The target was a protein identified as "Structural protein".

Target sequence: MARFDNAIALAKRLIKKNGQVVTLRGFSGTPAPDPNKPWKPGPNVPQDQPIEAVFLDYEQKYIDGELVRMGDQRVFMPADGLTVAPEVEGVILRGTETWKIVNVKPLAPNGQQIMYEIQVRQ

Starting nanobody, numbered sequentially along the chain: QVQLVESGGGLVQAGGSLRLSCAASGSLSDFFLVGWYRQAPGKQRELVAVISILGDTLYADSVEGRSTISSDNAKNTVYLQLSSLKPEDTAVYYCNALRFTDGGSSDDDDYWGQGTQVTVSS

Structure prediction before any mutation:
């Protein structure tokens, strides 16, 4: 834990210095609406939260048209302070742009979440 | 599995300069942070310098103004240029990299080289 405190602080500083505020849209379940059917949960609803994130292009050598497509981006974001973690099929909203999350790679040394790198696609 | 190989260490007189190299077996774009740490005999390992995937740099106070960290993505190599060397800079210098992984395991995120000795004579 202590041995990665410098890396956590560094990552947060670099994201804050270079990042922009975007919206992470996740989805979460709602309580069962019918008390006589407690096993039947309510619909998933969007949960929006602001995050600071950095967007980068993929290097050409990774673009294969299948797993990584032309126009996909790498998004780096801090992990702490999130109410909902990024998930595949979640969304990043940047201005008028909507980006679908297609992959999530956490950075979690010793189980402590520092950051996520997510792959996003329009 | 990533391997980091340091080179460029050696014996140098005080006031001299050295350039340390850290060659990665994979692409530098896979690492969020690549850095240099050092450990003198009987002391704890300490940060020297770090460069991020975004090109931002951070230096320890002890070497600020007399060190430069840089990357060469074509060669997958990170360099640490040290100048105005002092006997107190004598240490084993280690390259370290943080990589995002699919599983989020702590051991897969944190890579260290075997080290290169720097000895500064008075």
């Amino acid at each position: 834990m202590a041995r990665f405190d410098n890396a956590i602080a560094l990552a947060k500083r670099l994201i804050k210095k270079n990042g922009q505020v975007v919206t992470l849209r996740g989805f979460s379940g709602t309580p069962a609406p019918d008390p006589n059917k407690p096993w039947k949960p309510g619909p998933n609803v969007p949960q929006d939260q602001p995050i600071e994130a950095v967007f980068l292009d993929y290097e050409q050598k990774y673009i294969d048209g299948e797993l990584v497509r032309m126009g996909d981006q790498r998004v780096f974001m801090p992990a702490d302070g999130l109410t909902v973690a990024p998930e595949v099929e979640g969304v990043i909203l940047r201005g008028t742009e909507t980006w679908k999350i297609v992959n999530v790679k956490p950075l979690a040394p010793n189980g402590q979440q520092i950051m996520y790198e997510i792959q996003v696609r329009q | 599995q990533v391997q980091l190989v340091e080179s460029g260490g050696g014996l140098v007189q005080a006031g001299g300069s050295l350039r340390l190299s850290c060659a990665a077996s994979g692409s530098l774009s896979d690492f969020f942070l690549v850095g240099w740490y050092r450990q003198a005999p009987g002391k704890q390992r300490e940060l020297v310098a770090v460069i991020s995937i975004l090109g931002d740099t951070l230096y320890a106070d002890s070497v600020e103004g007399r060190s430069t960290i840089s990357s060469d993505n074509a060669k997958n190599t990170v360099y640490l240029q040290l100048s105005s060397l002092k006997p107190e800079d004598t240490a084993v210098y280690y390259c370290n990299a943080l990589r995002f992984t699919d599983g989020g395991s702590s051991d897969d995120d944190d890579y260290w080289g075997q080290g290169t000795q720097v000895t500064v004579s008075s």

All structures and binding outcomes described here were computed by a predictive model, and none was measured experimentally.

## Candidate 1: F100V and D102Y

With F100V and D102Y, both in CDR3, the nanobody ranked lower than the starting design. F100 had nestled among the target's strand residues F76, K105, L107, M115, Y116 and E117, whereas D102 had only grazed K105. The mutant could not be placed reliably on the target. Valine was probably too small to cover this partly hydrophobic surface, although the two mutations were not tested separately.

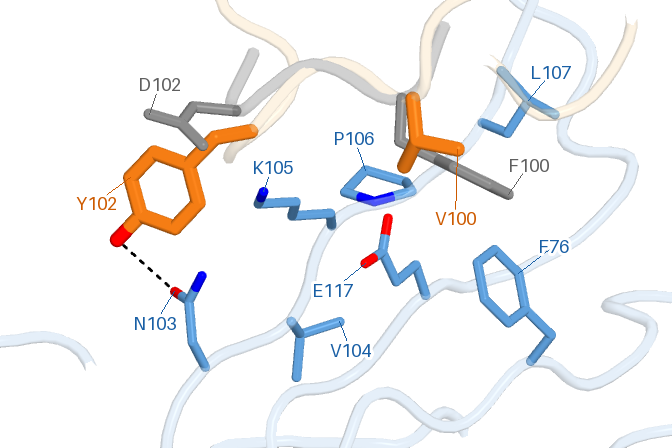
F100V and D102Y near target F76, K105 and L107, with old side chains gray, new ones orange and target residues blue. The close-ups each come from a single predicted structure, whose polar contacts are dashed; the discussion ignores those that don't recur across predictions.

## Candidate 2: S29E and F100I

Combining S29E in CDR1 with F100I was predicted to weaken binding. S29 had hydrogen-bonded to target E59 and made a backbone hydrogen bond with target R74. No dependable binding geometry emerged. A glutamate beside E59 may have been repelled, and isoleucine, though hydrophobic, lacked the flat face of phenylalanine.

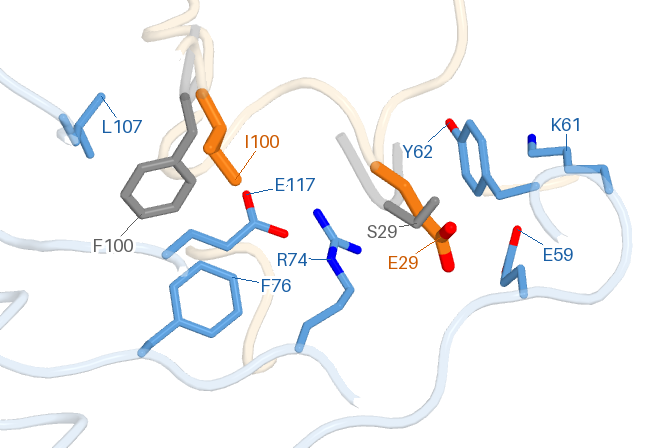
S29E and F100I with target E59, R74, F76 and L107.

## Candidate 3: L58Y and F100E

The modelled interaction became much weaker with L58Y and F100E. In CDR2, L58 had rested against L10 on a target helix. The new arrangement was uncertain, but burying a carboxylate near target F76, L107 and M115 would plausibly have been costly, whatever the larger tyrosine did.

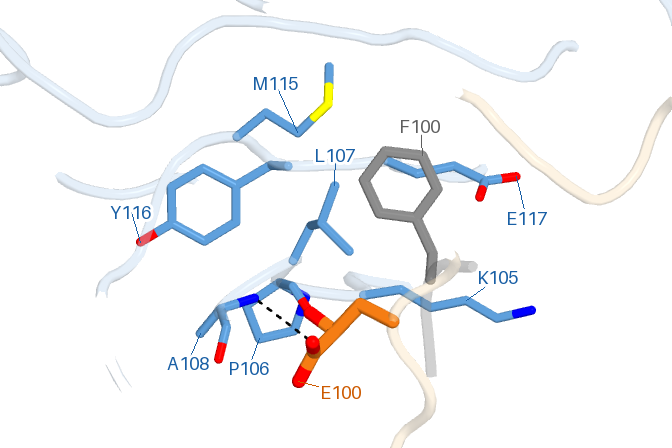
F100E beside target K105, L107, M115 and E117.

## Candidate 4: T101E and S106L

The CDR3 mutations T101E and S106L left the ranking about the same and were not kept. T101 had brushed target K105 and P106, and glutamate still brushed P106. S106 had skimmed the target loop around A108, while leucine found no lasting partner. Elsewhere, binder L98 gained a contact with target L107 as binder D109 lost one. Both mutated side chains seemed peripheral to the interface.

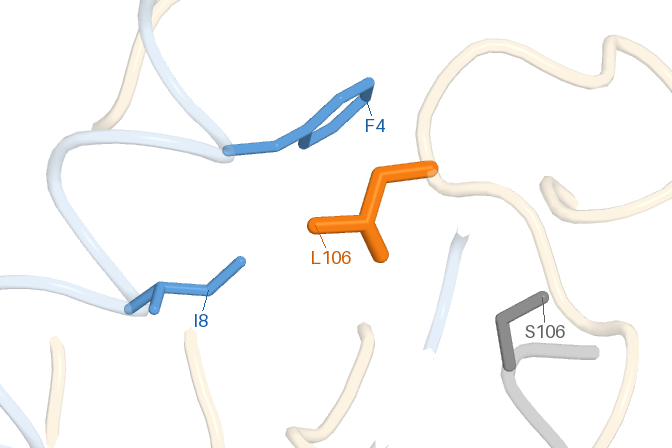
S106L with target F4 and I8, the old binder superimposed on the new pose.

## Candidate 5: L58W and F100L

L58W together with F100L ranked far lower. The original residues had touched target L10 and the strand surface around target F76, respectively, and the mutant had no well-defined placement. Leucine preserved hydrophobicity at position 100, so the ring's shape may have mattered, but the bulky tryptophan could also have crowded the helix.

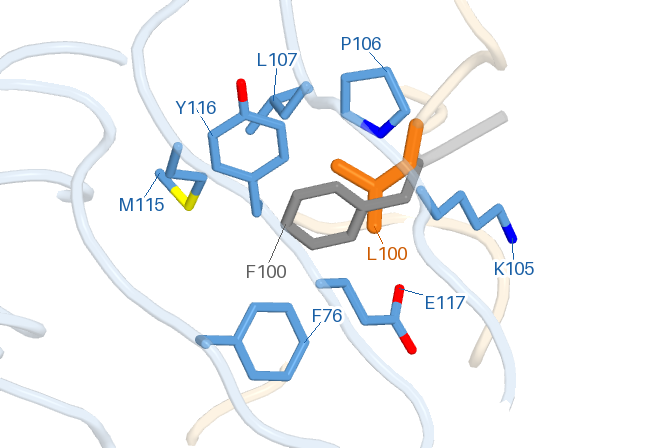
F100L among target F76, L107, M115 and Y116.

## Candidate 6: L54I and T101S

Predicted binding was essentially unchanged by L54I and T101S. In CDR2, L54 had lain against target N18, V54 and L56; isoleucine exchanged the V54 contact for one with L14. Binder S101 formed a main-chain hydrogen bond with the backbone of target P106, a bond that needed no particular side chain. These conservative changes appeared to be tolerated, and the starting nanobody remained the best design so far.

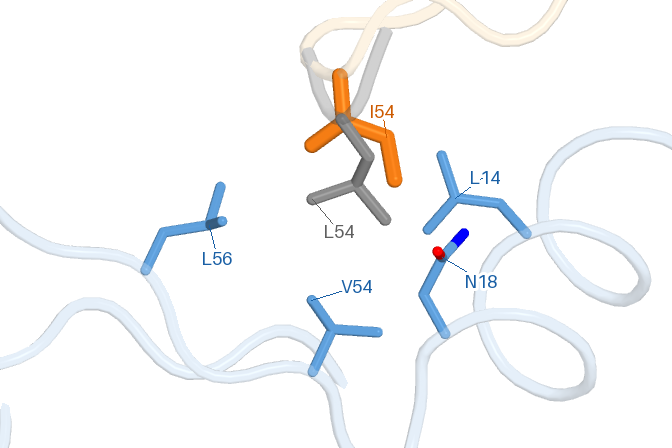
L54I beside target L14, N18, V54 and L56.

## Candidate 7: L33V and S52R

L33V in CDR1 and S52R in CDR2 were predicted to diminish binding sharply. Both original residues had faced the target helix, L33 at L10 and S52 at L14. The complex could no longer be modelled with confidence. Valine only shortened a hydrophobic side chain, while arginine brought length and charge to a spot occupied by a small serine, making it the likelier cause.

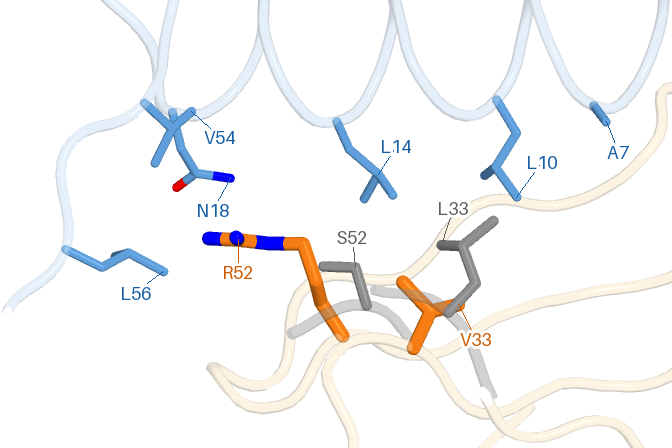
L33V and S52R with target A7, L10 and L14.

## Candidate 8: S52K and I53D

A candidate carrying the neighbouring mutations S52K and I53D ranked far lower. Binder S52 and I53 had met the target's L14 and L56, respectively, and no trustworthy placement was found for the mutant. Each mutation set a charge against a leucine, which probably offered nothing to repay the cost of stripping away water.

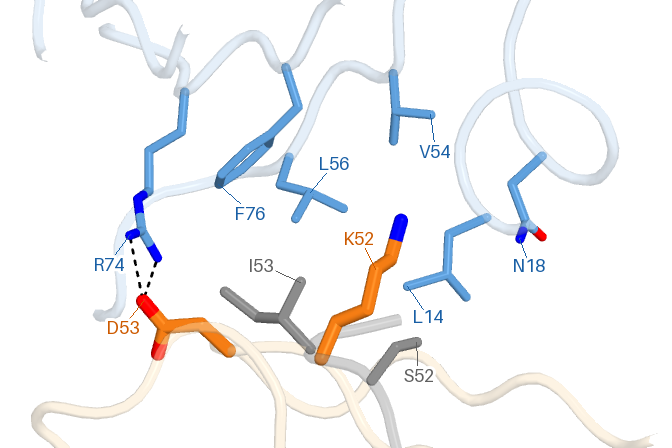
S52K and I53D near target L14, L56 and F76.

## Candidate 9: S27V, F100Y and D102T

Together, S27V, F100Y and D102T greatly weakened the modelled interaction. In CDR1, S27 had hydrogen-bonded to target E59 and K61, which a valine side chain could not do. Tyrosine retained the ring of F100 but added a hydroxyl that may not have fitted the strand surface. D102 had made little contact. With the resulting geometry unresolved, the loss could not be assigned to one mutation.

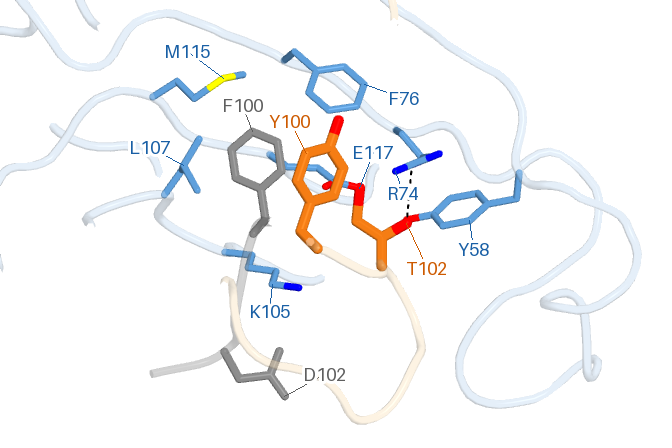
F100Y and D102T with target F76, K105, L107 and E117.

## Candidate 10: S29Q, F32I and S106L

The ranking fell steeply with S29Q, F32I and S106L. In CDR1, F32 had bridged the target's helix at A11 and its strands at F76 and M115, while S29 had engaged target E59 and R74. The mutant's contacts could not be established. Since S106L had been tolerated in candidate 4, loss of the aromatic ring or lengthening of the polar side chain seemed the more likely explanation.

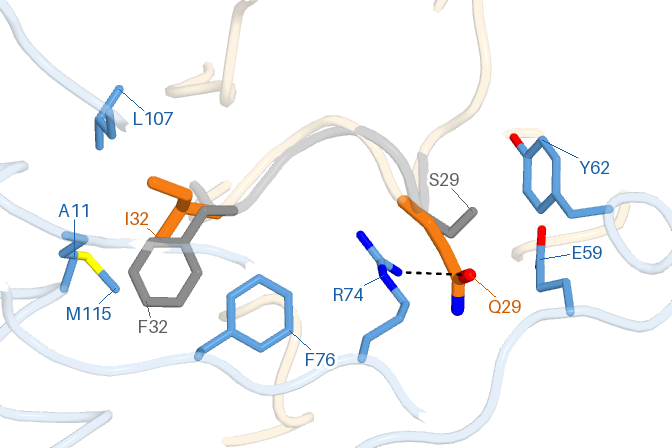
S29Q and F32I near target A11, E59, F76 and M115.

## Candidate 11: D102G, D109Y and D110H

D102G, D109Y and D110H, all in CDR3, were predicted to boost binding. Binder D109 had touched target L107 and hydrogen-bonded to the backbone of A108. Tyrosine gave up that bond but lay against both L107 and P109 of the target, plausibly because an aromatic face pairs well with proline.

Binder H110 kept the contact with target F4 but lost the salt bridge to R3, and binder G102 stayed at the margin. No mutation could be credited alone, and all three were carried forward in the best design so far.

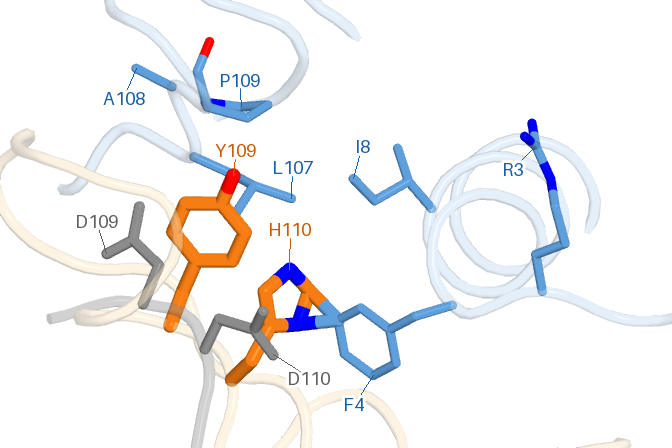
D109Y and D110H with target R3, F4, L107 and P109.

## Candidate 12: F32R and F100I

On this new background, F32R and F100I made the modelled interaction far weaker. Binder F32 had been contacting target A11, I15 and F76, and F100 had also reached F76 from its place on the strands. No convincing complex was obtained. Removing both rings and introducing a charge probably disrupted the hydrophobic centre of the interface.

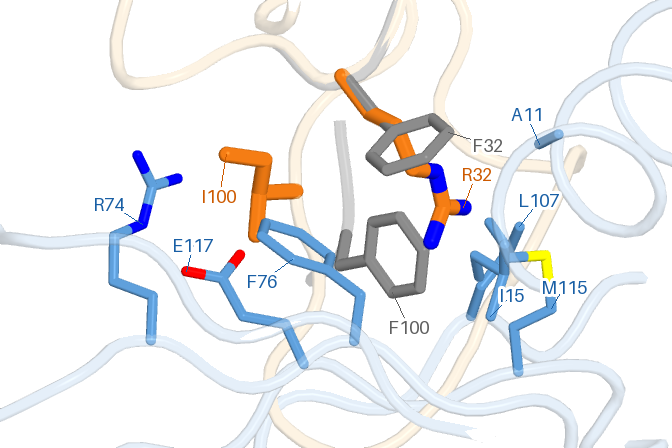
F32R and F100I laid onto the earlier design's pose, with target A11, I15, F76 and M115.

## Candidate 13: F100Q and Y109L

F100Q paired with Y109L ranked far below the best design so far. Both binder rings had leaned on target L107, with Y109 extending to target P109. The mutant's position was unreliable, but a flexible polar glutamine and a smaller leucine would presumably have covered this surface less well.

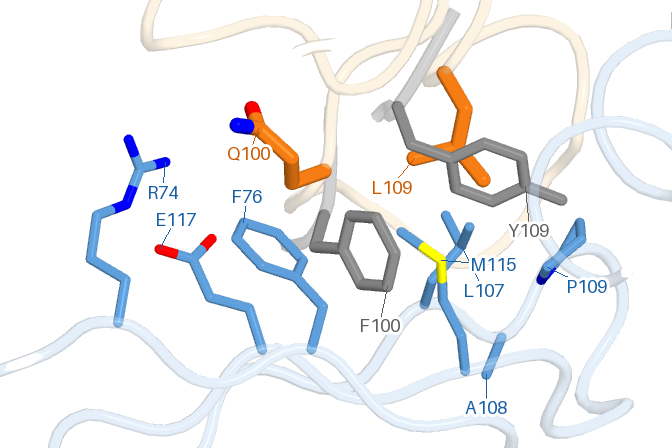
F100Q and Y109L beside target F76, L107 and P109.

## Candidate 14: S27R and L33K

The CDR1 mutations S27R and L33K were predicted to weaken binding substantially. Arginine stayed against target Y62 but lost the serine's hydrogen bond to E59. Lysine retained the leucine's contacts with target A7 and L10 and added a hydrogen bond to N6.

However, the nanobody shifted, and its S29 and D30 lost their hydrogen bonds to target E59 and Y62, respectively. The new bond, along with fresh contacts made by binder F32, apparently could not offset the disruption of this polar network.

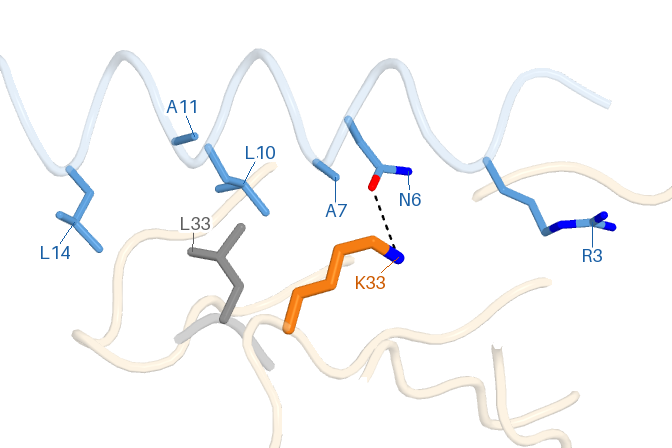
L33K with target N6, A7 and L10.

## Candidate 15: L33T and G102D

With L33T and the reversion G102D, the design ranked higher. L33 had pressed against target A7 and L10, whereas threonine only grazed L10. Binder F32 gained contacts with target A7, L10 and L107 while leaving F76, and binder I53 and L54 lost their respective contacts with target L56 and V54.

The restored D102 remained peripheral, near target V104 and P106. The smaller residue at position 33 may have let F32 settle against the helix, though its effect was not isolated. Both mutations were retained.

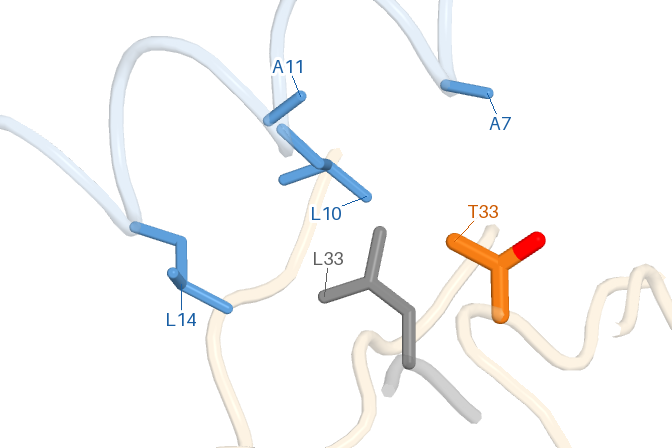
L33T facing target A7, L10, A11 and L14.

## Candidate 16: T57Y and T101F

T57Y in CDR2 and T101F in CDR3 were predicted to diminish binding severely. T57 had made a backbone hydrogen bond with target R13, and T101 had paired its main chain with that of target P106. Both bonds disappeared: tyrosine had no persistent contact, and phenylalanine merely skimmed target K105 to L107.

The nanobody moved, breaking the hydrogen bonds from its S27 and D30 to target E59 and Y62. One or both rings may have prevented the close approach that backbone bonding required.

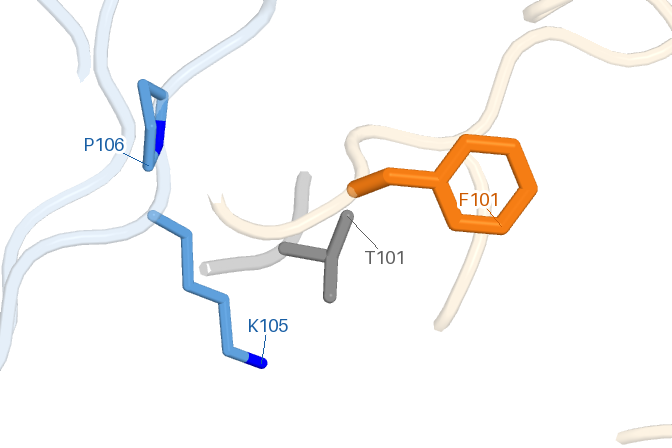
T101F beside target K105 and P106.

## Candidate 17: S52G and H110D

The modelled interaction grew stronger with S52G and the reversion H110D, and both were kept. S52 had by then been resting on target L10. Glycine made only faint contact there, while neighbouring I53 gained a contact with target L14, perhaps because CDR2 had more room to adjust.

Aspartate at binder position 110 traded the histidine's contact with target F4 for a renewed salt bridge to R3, which framework residue W112 now also touched. Some CDR1 contacts were lost, including that between binder F32 and target L10. Either mutation, or both, could have produced the gain.

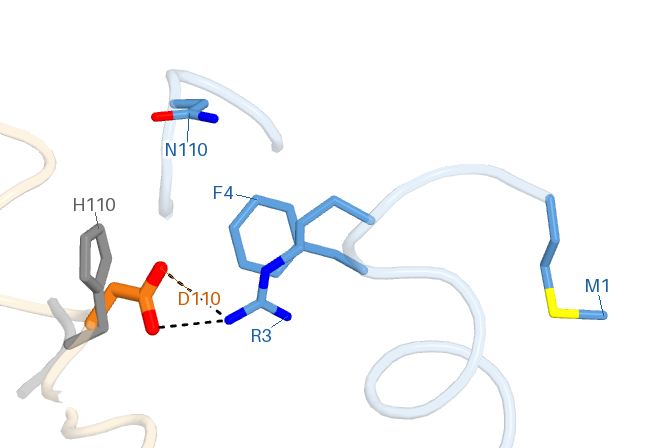
H110D with target R3 and F4.

## The resulting design

Candidate 17 was the best design overall, ranking far higher than the start and having a confidently predicted interface. After the two reversions, it differed from the starting nanobody only by L33T, S52G and D109Y.

Final sequence: QVQLVESGGGLVQAGGSLRLSCAASGSLSDFFTVGWYRQAPGKQRELVAVIGILGDTLYADSVEGRSTISSDNAKNTVYLQLSSLKPEDTAVYYCNALRFTDGGSSDDYDYWGQGTQVTVSS

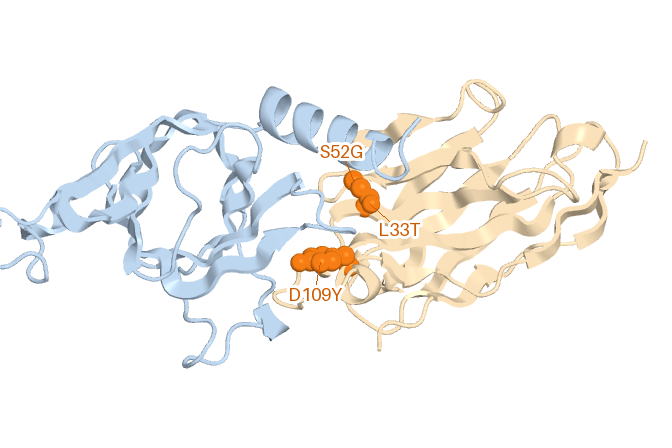
The final complex, with the target pale blue, the binder pale orange and side chains that differ from the start as orange spheres.

The predictions favored aromatic binder residues over the target's hydrophobic surface. F100 covered the strands around target F76, L107 and M115, F32 linked target A7 and A11 on the helix to those strands, and Y109 lay along target L107 to P109. Every candidate that replaced F100 or F32 ranked lower, although each carried other mutations too. In CDR2, aliphatic side chains at positions 53 and 54 suited the patch formed by target L14, L56 and F76.

Around this centre, the favored design used short polar residues. Binder S27, S29 and D30 hydrogen-bonded to the target's E59, Y62 and R74 region, while T57 and T101 made backbone bonds with target R13 and P106. Binder D56 and D110 formed salt bridges with target K17 and R3.

Facing the helix, the predictions favored small, uncharged residues at binder positions 33 and 52. They disfavored candidates that put charges at positions 32, 33, 52, 53 or 100, replaced the serines at 27 or 29 with larger residues, or added bulky rings at 57 and 101 together.